User: The target is a carboxymuconolactone decarboxylase-like domain-containing protein from Alteromonadales.

Target sequence: MSTRIDQNDVYRLAPRILKNLTGLSEQSSASPFGASLIGLIRLRVSQINGCAFCMHMHAAELRAEGELQERLDILATWREVPDAFSAAEQSALHWAETLTTVTDGVTDADFAVVSDVFDKQAIVELTTIILEINSWNRISIGFGFVPEMTHQ

Starting minibinder: DRLEALEEFMDDFERAARRNPQFAFQVAYILRSFVKNGGTPDDLEEFYDALYDAFFDDDDPDSSIVTLFDKLADFLYEQFGIDVR

Backbone model:
Amino acid sequence: MSTRIDQNDVYRLAPRILKNLTGLSEQSSASPFGASLIGLIRLRVSQINGCAFCMHMHAAELRAEGELQERLDILATWREVPDAFSAAEQSALHWAETLTTVTDGVTDADFAVVSDVFDKQAIVELTTIILEINSWNRISIGFGFVPEMTHQ
Amino acid sequence: DRLEALEEFMDDFERAARRNPQFAFQVAYILRSFVKNGGTPDDLEEFYDALYDAFFDDDDPDSSIVTLFDKLADFLYEQFGIDVR
Repeated sequence: MSTRIDQNDVYRLAPRILKNLTGLSEQSSASPFGASLIGLIRLRVSQINGCAFCMHMHAAELRAEGELQERLDILATWREVPDAFSAAEQSALHWAETLTTVTDGVTDADFAVVSDVFDKQAIVELTTIILEINSWNRISIGFGFVPEMTHQ
Repeated sequence: DRLEALEEFMDDFERAARRNPQFAFQVAYILRSFVKNGGTPDDLEEFYDALYDAFFDDDDPDSSIVTLFDKLADFLYEQFGIDVR
């Protein structure tokens, strides 16, 4: 619906949103996270939050980078098909899901899943990606941004 | 036509913004809305100015952000005659 605040007005009225979210997930040179894994995290978080605008964007980005359609098709059920995703992907996706559903709680066992694969630097950098995408999802859902479908 | 120029710009802009995909995508979507819905040059200039002031106010943005603003400024000039520099 176009009865809320239009996207151009949101960012015109508070351009700091674009500035600060763009900087929030910037990865240092020590970060082990490449574009493929970051894209999978962003898509998975968007699926959980139900953000069509961000799902459309990140799925298209992953396909443009050569991601396999079948991996995108089953991303929401990655736990059922462990052979389809690397140990690093599984660990990062677990942490992303845990922090996206944070009201369900975060246990030492949840943290161990990520800390068994990644060091402190990587975990904190991964967390910035998760925080950033959750914020984009909230804005897009809250103001009702919808994707423009390319095959209309 | 202007829609074709927008699509070429969007591809180039999003490629240059690989480190900033949400920024690029959000900006490109806003531009598409202006092209399709007949937004005025004054509205586009206000949008650019608001973003520029925020990004260049207190910090030196990294070169990838500077490049994105340069591409956006070029697009606005070439397609709408808007001089934001």

Advisor: All structures and binding changes here are computed by a model, not measured.

User: What happens with leucine in place of the binder's Asn20, asparagine in place of Arg32 and aspartate in place of Ala54? The originals touch target Thr22, Glu148 and Pro15/Lys19, respectively.

Advisor: Predicted affinity falls, and no reliable pose emerges. Losing Arg32's salt bridge or burying aspartate's charge could be responsible.

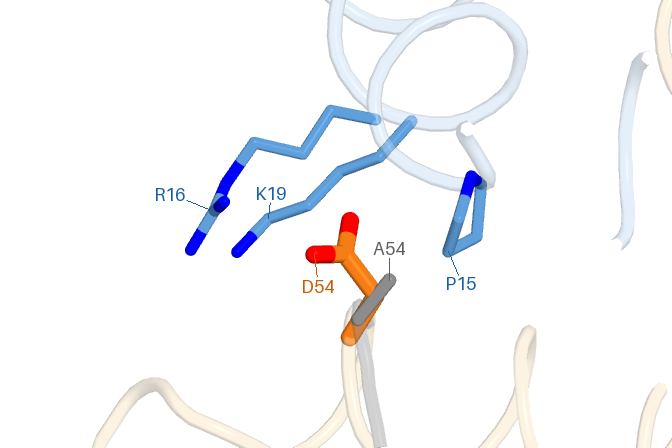
Aspartate in place of Ala54 near target Pro15 and Lys19, with the old side chain gray, the new orange and target residues blue. Here and below, any dashes link polar atoms that lie close in one sampled model; the description keeps to bonds found in a majority of the models.

User: Try arginine in place of Pro21, phenylalanine in place of Gln22 and asparagine in place of Phe34. These contact target Glu61, Met57/His58/Trp136 and Asn8, respectively.

Advisor: This variant comes out behind in the prediction. Phe22 reaches more target residues but loses the hydrogen bond to His58, Arg21 only grazes Glu61, and Asn34 disengages. Any of these might contribute.

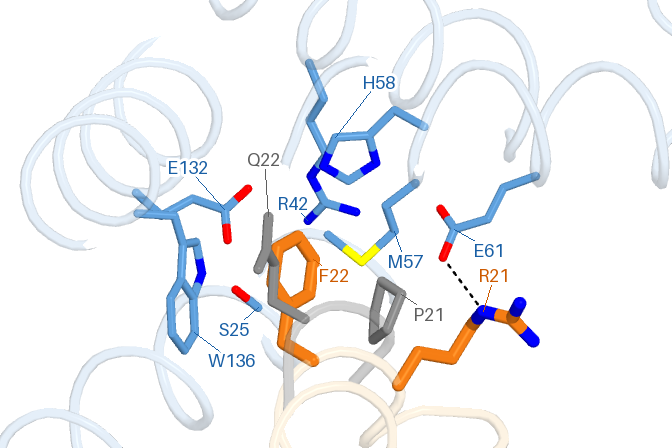
Phenylalanine in place of Gln22 and arginine in place of Pro21, near target His58, Glu61 and Trp136.

User: And tyrosine in place of Arg19, which brushes target Glu26?

Advisor: Predicted binding is about the same. Tyr19 merely skims target Ala35, suggesting a peripheral loop position. The baseline stays.

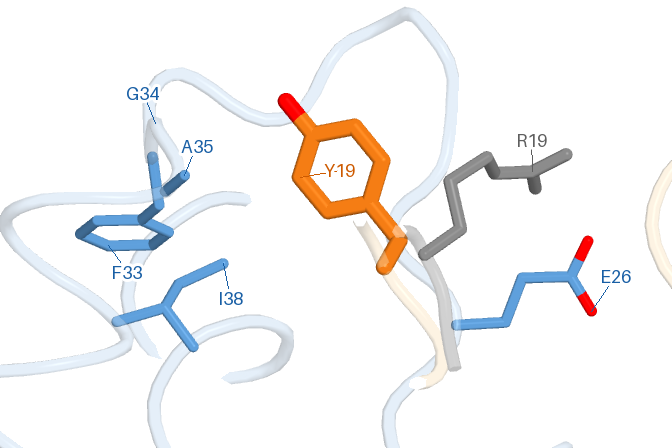
Tyrosine in place of Arg19, near target Glu26 and Ala35.

User: What about threonine in place of Pro21, beside target Glu61, and glutamate in place of Phe55, which covers target Leu18 and Lys19?

Advisor: Predicted binding is weaker, with no dependable pose. A carboxylate probably suits Leu18's nonpolar surface poorly, though threonine may also matter.

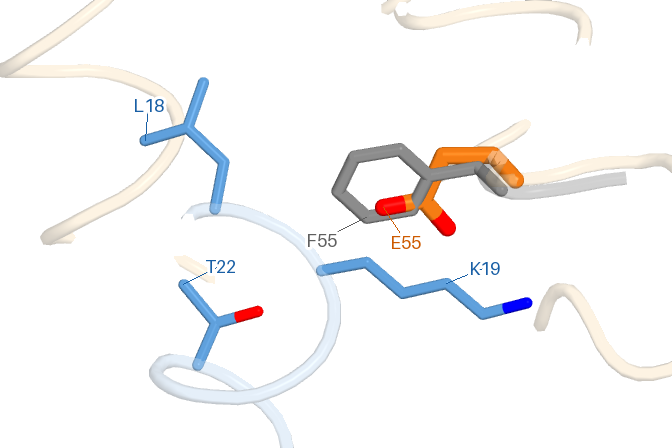
Glutamate in place of Phe55, near target Leu18 and Lys19.

User: Consider glutamate in place of both Met10 and Asp57, neither in steady contact, and tyrosine in place of Phe25, which rests on target Phe53 and Met57.

Advisor: Predicted affinity rises, making this the baseline. Tyr25 keeps that packing, Glu10 stays off the interface, and Glu57 forms salt bridges with target Arg16 and Lys19. Glutamate's longer reach plausibly helps, although its effect isn't isolated.

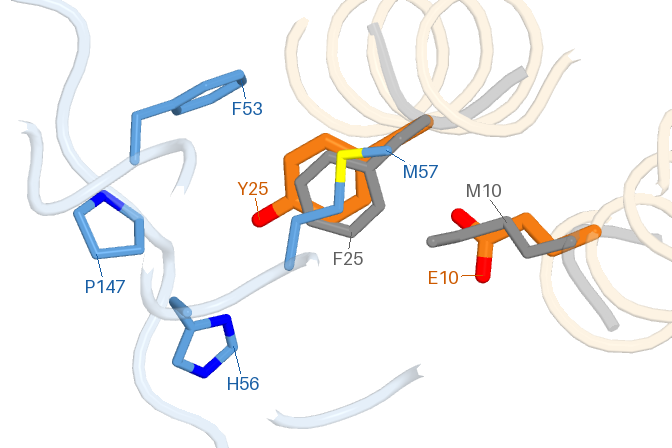
Tyrosine in place of Phe25 and glutamate in place of Met10, with target Phe53, His56 and Met57.

User: How does methionine fare in place of Phe55, now against target Leu18, Lys19 and Thr22?

Advisor: It comes out behind in the prediction. Met55 retains only Lys19, so the broad ring seems to cover this patch better than a flexible nonpolar chain.

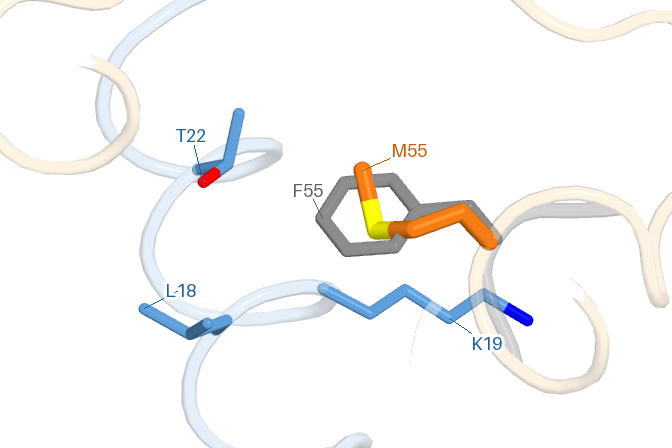
Methionine in place of Phe55, near target Leu18, Lys19 and Thr22.

User: Take asparagine in place of Glu46, arginine in place of Phe55 and glutamate in place of Asp58. Glu46 grazes target Arg12, Phe55 covers its patch, and Asp58 pairs with target Lys19.

Advisor: Predicted affinity falls sharply, and the pose is uncertain. Trading the ring for a positive charge beside Lys19 is a likely contributor.

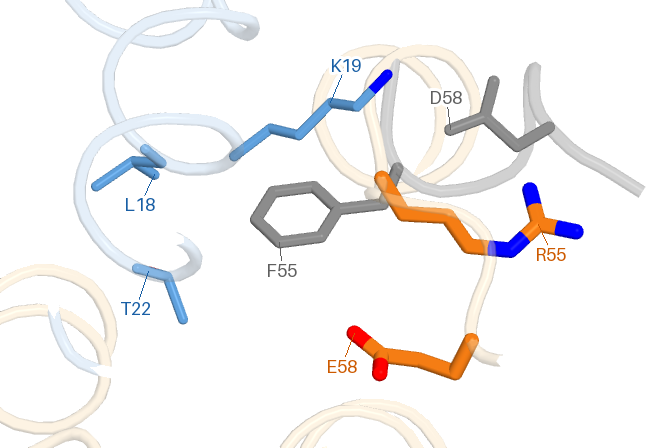
Arginine in place of Phe55 and glutamate in place of Asp58, near target Leu18 and Lys19.

User: What about isoleucine in place of Gln26, phenylalanine in place of Tyr29 and aspartate in place of Phe55? Gln26 hydrogen-bonds to target Gln7 and Tyr11, Tyr29 to the target's Val146 backbone, and Phe55 lies on Leu18.

Advisor: Predicted binding is much weaker, without a credible pose. Those hydrogen-bonding groups and the ring at 55 vanish together, so their effects can't be separated.

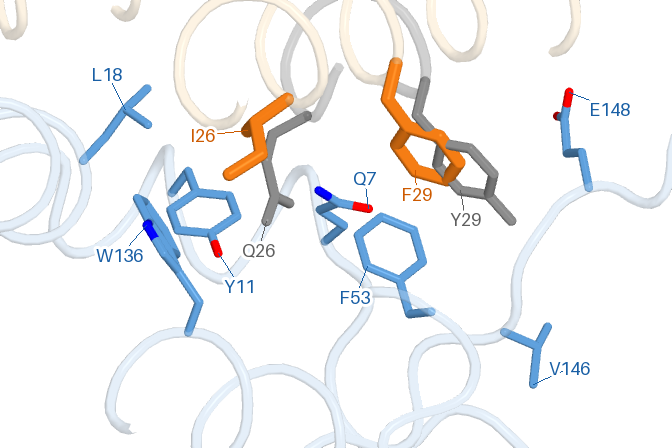
Isoleucine in place of Gln26 and phenylalanine in place of Tyr29, near target Gln7, Tyr11 and Val146.

User: Suppose lysine goes in place of Arg19, Gln26 and Glu57, which engage target Ser29, Gln7/Tyr11 and Arg16/Lys19, respectively.

Advisor: The variant comes out behind in the prediction. The lysines at 19 and 57 make no lasting contact, while Lys26 touches target Tyr11, Leu18 and Trp136 without glutamine's hydrogen bonds. The lost polar pairings probably matter.

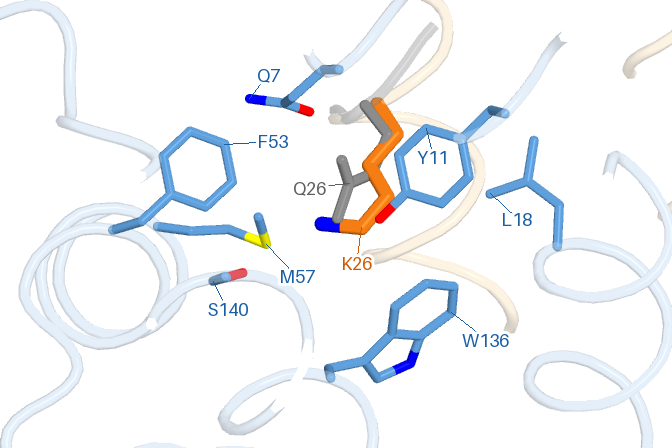
Lysine in place of Gln26, near target Gln7, Tyr11 and Trp136.

User: And tyrosine in place of both Phe23 and Val27, with methionine in place of Glu57? Phe23 presses on target Leu18, Val27 brushes it, and Glu57 has its salt bridges.

Advisor: Predicted affinity falls steeply, leaving no trustworthy pose. Crowding around Leu18 and removal of the charge are both possible causes.

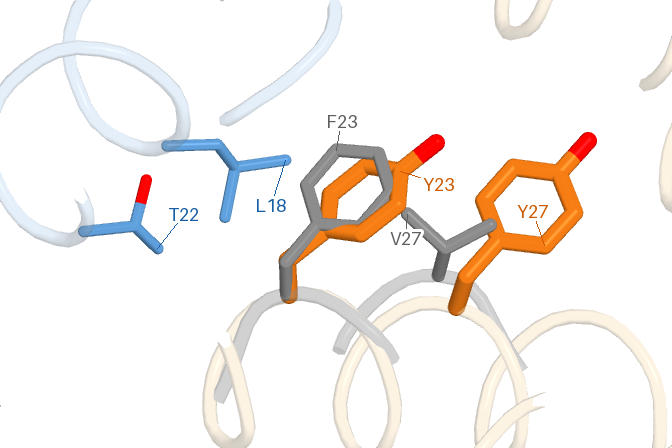
Tyrosines in place of Phe23 and Val27, near target Leu18 and Thr22.

User: Try methionine in place of Gln22, lysine in place of Ser33 and isoleucine in place of Leu51. Gln22 meets target Met57 and Trp136, Ser33 has no steady partner, and Leu51 meets target Pro15 and Leu18.

Advisor: Predicted binding is stronger, and all three carry forward. Met22 keeps both partners, Lys33 grazes target Asp6, and Ile51 keeps Leu18. Methionine may suit its nonpolar neighbors better than an amide, but the credit is shared.

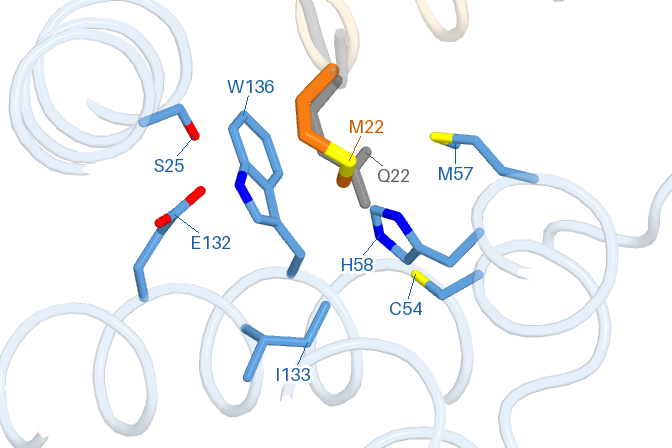
Methionine in place of Gln22, near target Met57 and Trp136.

User: What about methionine in place of Phe34, phenylalanine in place of Ala54 and proline in place of Glu57? The originals contact target Asn8, Pro15/Lys19 and Arg16, respectively.

Advisor: This comes out far behind in the prediction, with no settled pose. A ring may crowd position 54, while proline removes a salt bridge and constrains the loop.

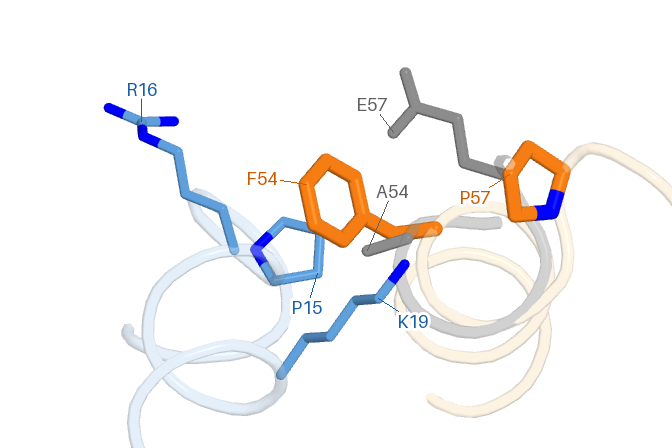
Phenylalanine in place of Ala54 and proline in place of Glu57, near target Pro15, Arg16 and Lys19.

User: And leucine in place of Arg19, now skimming target Ser25, Glu26 and Ser29?

Advisor: Predicted affinity holds roughly steady. Leu19 settles against Ser29, but this position again looks tolerant. The baseline keeps arginine.

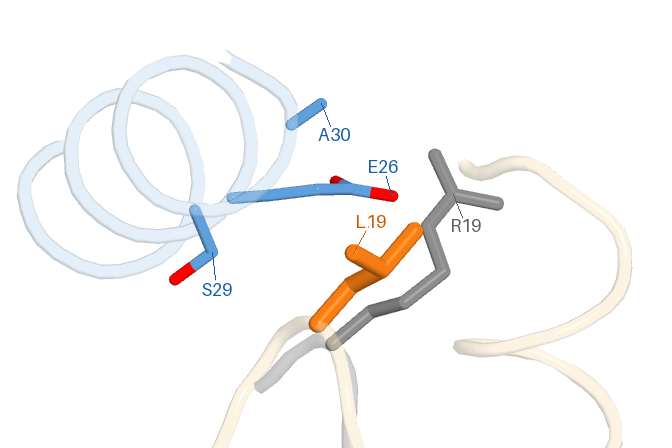
Leucine in place of Arg19, near target Glu26 and Ser29.

User: Consider lysine in place of Pro21, which grazes target Glu61, and serine in place of Asp62, which sits near target Glu26.

Advisor: The pair comes out ahead in the prediction and joins the baseline. Lys21 lies against Glu61, and Ser62 hydrogen-bonds to Glu26. Relieving repulsion between two acids is a plausible reason, though lysine may also help.

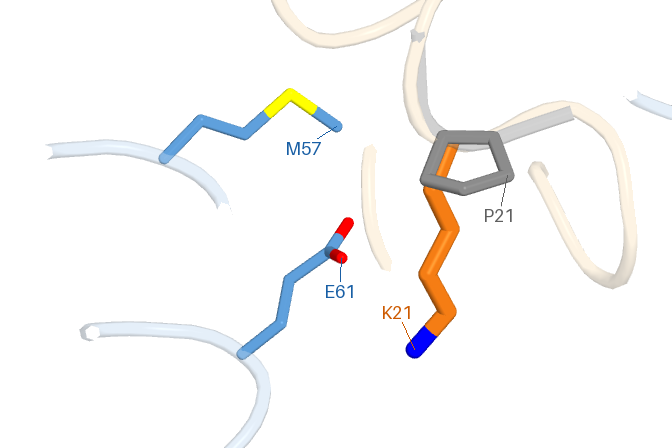
Lysine in place of Pro21, near target Met57 and Glu61.

User: What of tryptophan in place of Phe47, against target Asn8 and Tyr11, and tyrosine in place of Ala54, against target Pro15 and Lys19?

Advisor: Predicted affinity falls. Trp47 loses Tyr11, and although Tyr54 adds target Arg16, the binder's Glu46 and Glu57 lose their salt bridges. The extra bulk may shift this helix.

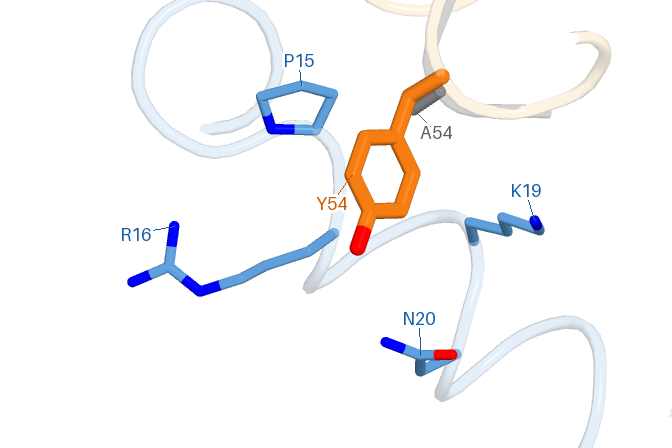
Tyrosine in place of Ala54, near target Pro15, Arg16 and Lys19.

User: And glutamate in place of Phe23, which covers target Leu18 and Thr22, with asparagine in place of Asp43, which brushes target Asn8?

Advisor: Predicted binding is far weaker, and no convincing pose appears. Burying a charge against Leu18 seems the likelier cause.

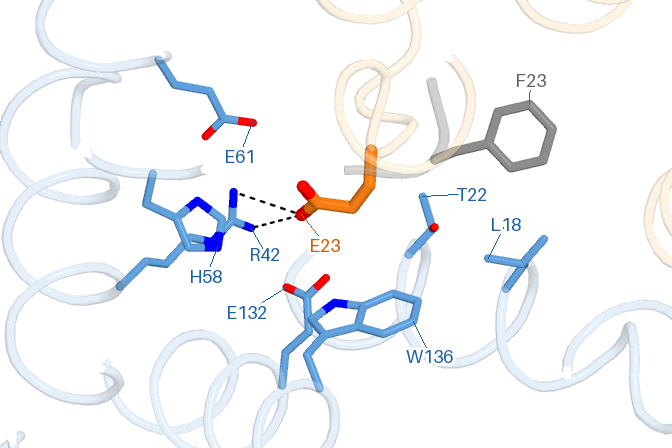
Glutamate in place of Phe23, near target Leu18 and Thr22.

User: What about serine in place of Tyr29? Its ring touches target Gln7, Phe53, Val146 and Pro147, and its hydroxyl bonds to the Val146 backbone.

Advisor: Predicted affinity rises, and serine enters the baseline. Ser29 hydrogen-bonds to Gln7 and still touches Phe53, while the binder's Gln26 gains a backbone hydrogen bond with Gln7 and packing against target Leu18. The smaller side chain may let the helix seat more closely.

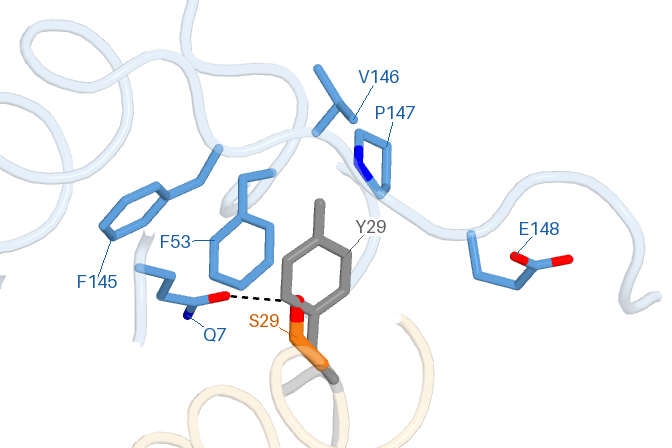
Serine in place of Tyr29, near target Gln7, Phe53 and Val146.

User: Try tyrosine in place of both Met22 and Phe23, and threonine in place of Ile30. These contact target Met57/Trp136, Leu18/Thr22 and Gln7/Asn8, respectively.

Advisor: The variant comes out far behind in the prediction. All three keep their partners, and Tyr22 adds more, including a hydrogen bond to target His58. The contacts don't explain the drop.

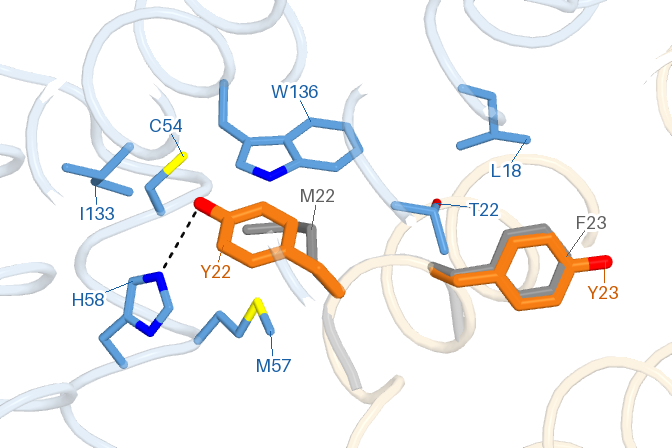
Tyrosines in place of Met22 and Phe23, near target Leu18, His58 and Trp136.

User: Which design is best overall?

Advisor: The baseline carrying Ser29, with a confidently modelled interface and far stronger predicted binding than the start. It also keeps Glu10, Lys21, Met22, Tyr25, Lys33, Ile51, Glu57 and Ser62.

Final sequence: DRLEALEEFEDDFERAARRNKMFAYQVASILRKFVKNGGTPDDLEEFYDAIYDAFFEDDDPSSSIVTLFDKLADFLYEQFGIDVR

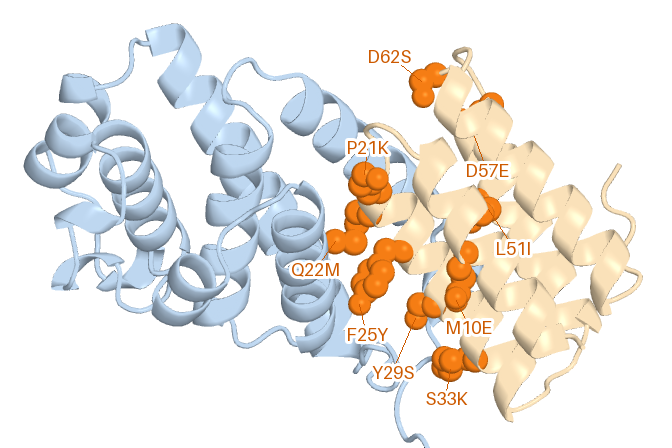
The final complex, with the target pale blue, the binder pale orange and side chains that differ from the start as orange spheres.

User: What does this target want from a binder?

Advisor: The predictions favor nonpolar packing from the binder's second and third helices: Phe23, Ile51 and Phe55 around target Leu18, Met22 against target Met57 and Trp136, and Tyr25 on target Phe53. They favor hydrogen bonding from Gln26 to target Gln7 and Tyr11, and small residues at binder positions 29 and 54.

Around this core, they favor binder Glu46 and Glu57 facing target Arg12 and Arg16, Lys21 facing target Glu61, and neutral Ser62 beside target Glu26. Binder position 19 is permissive.

They disfavor charges at binder positions 23 and 55, rings at 22 and 54, and giving up Gln26 or Glu57, though those lessons come from combined replacements. The clearest single-replacement evidence favors phenylalanine over methionine at 55 and serine over tyrosine at 29.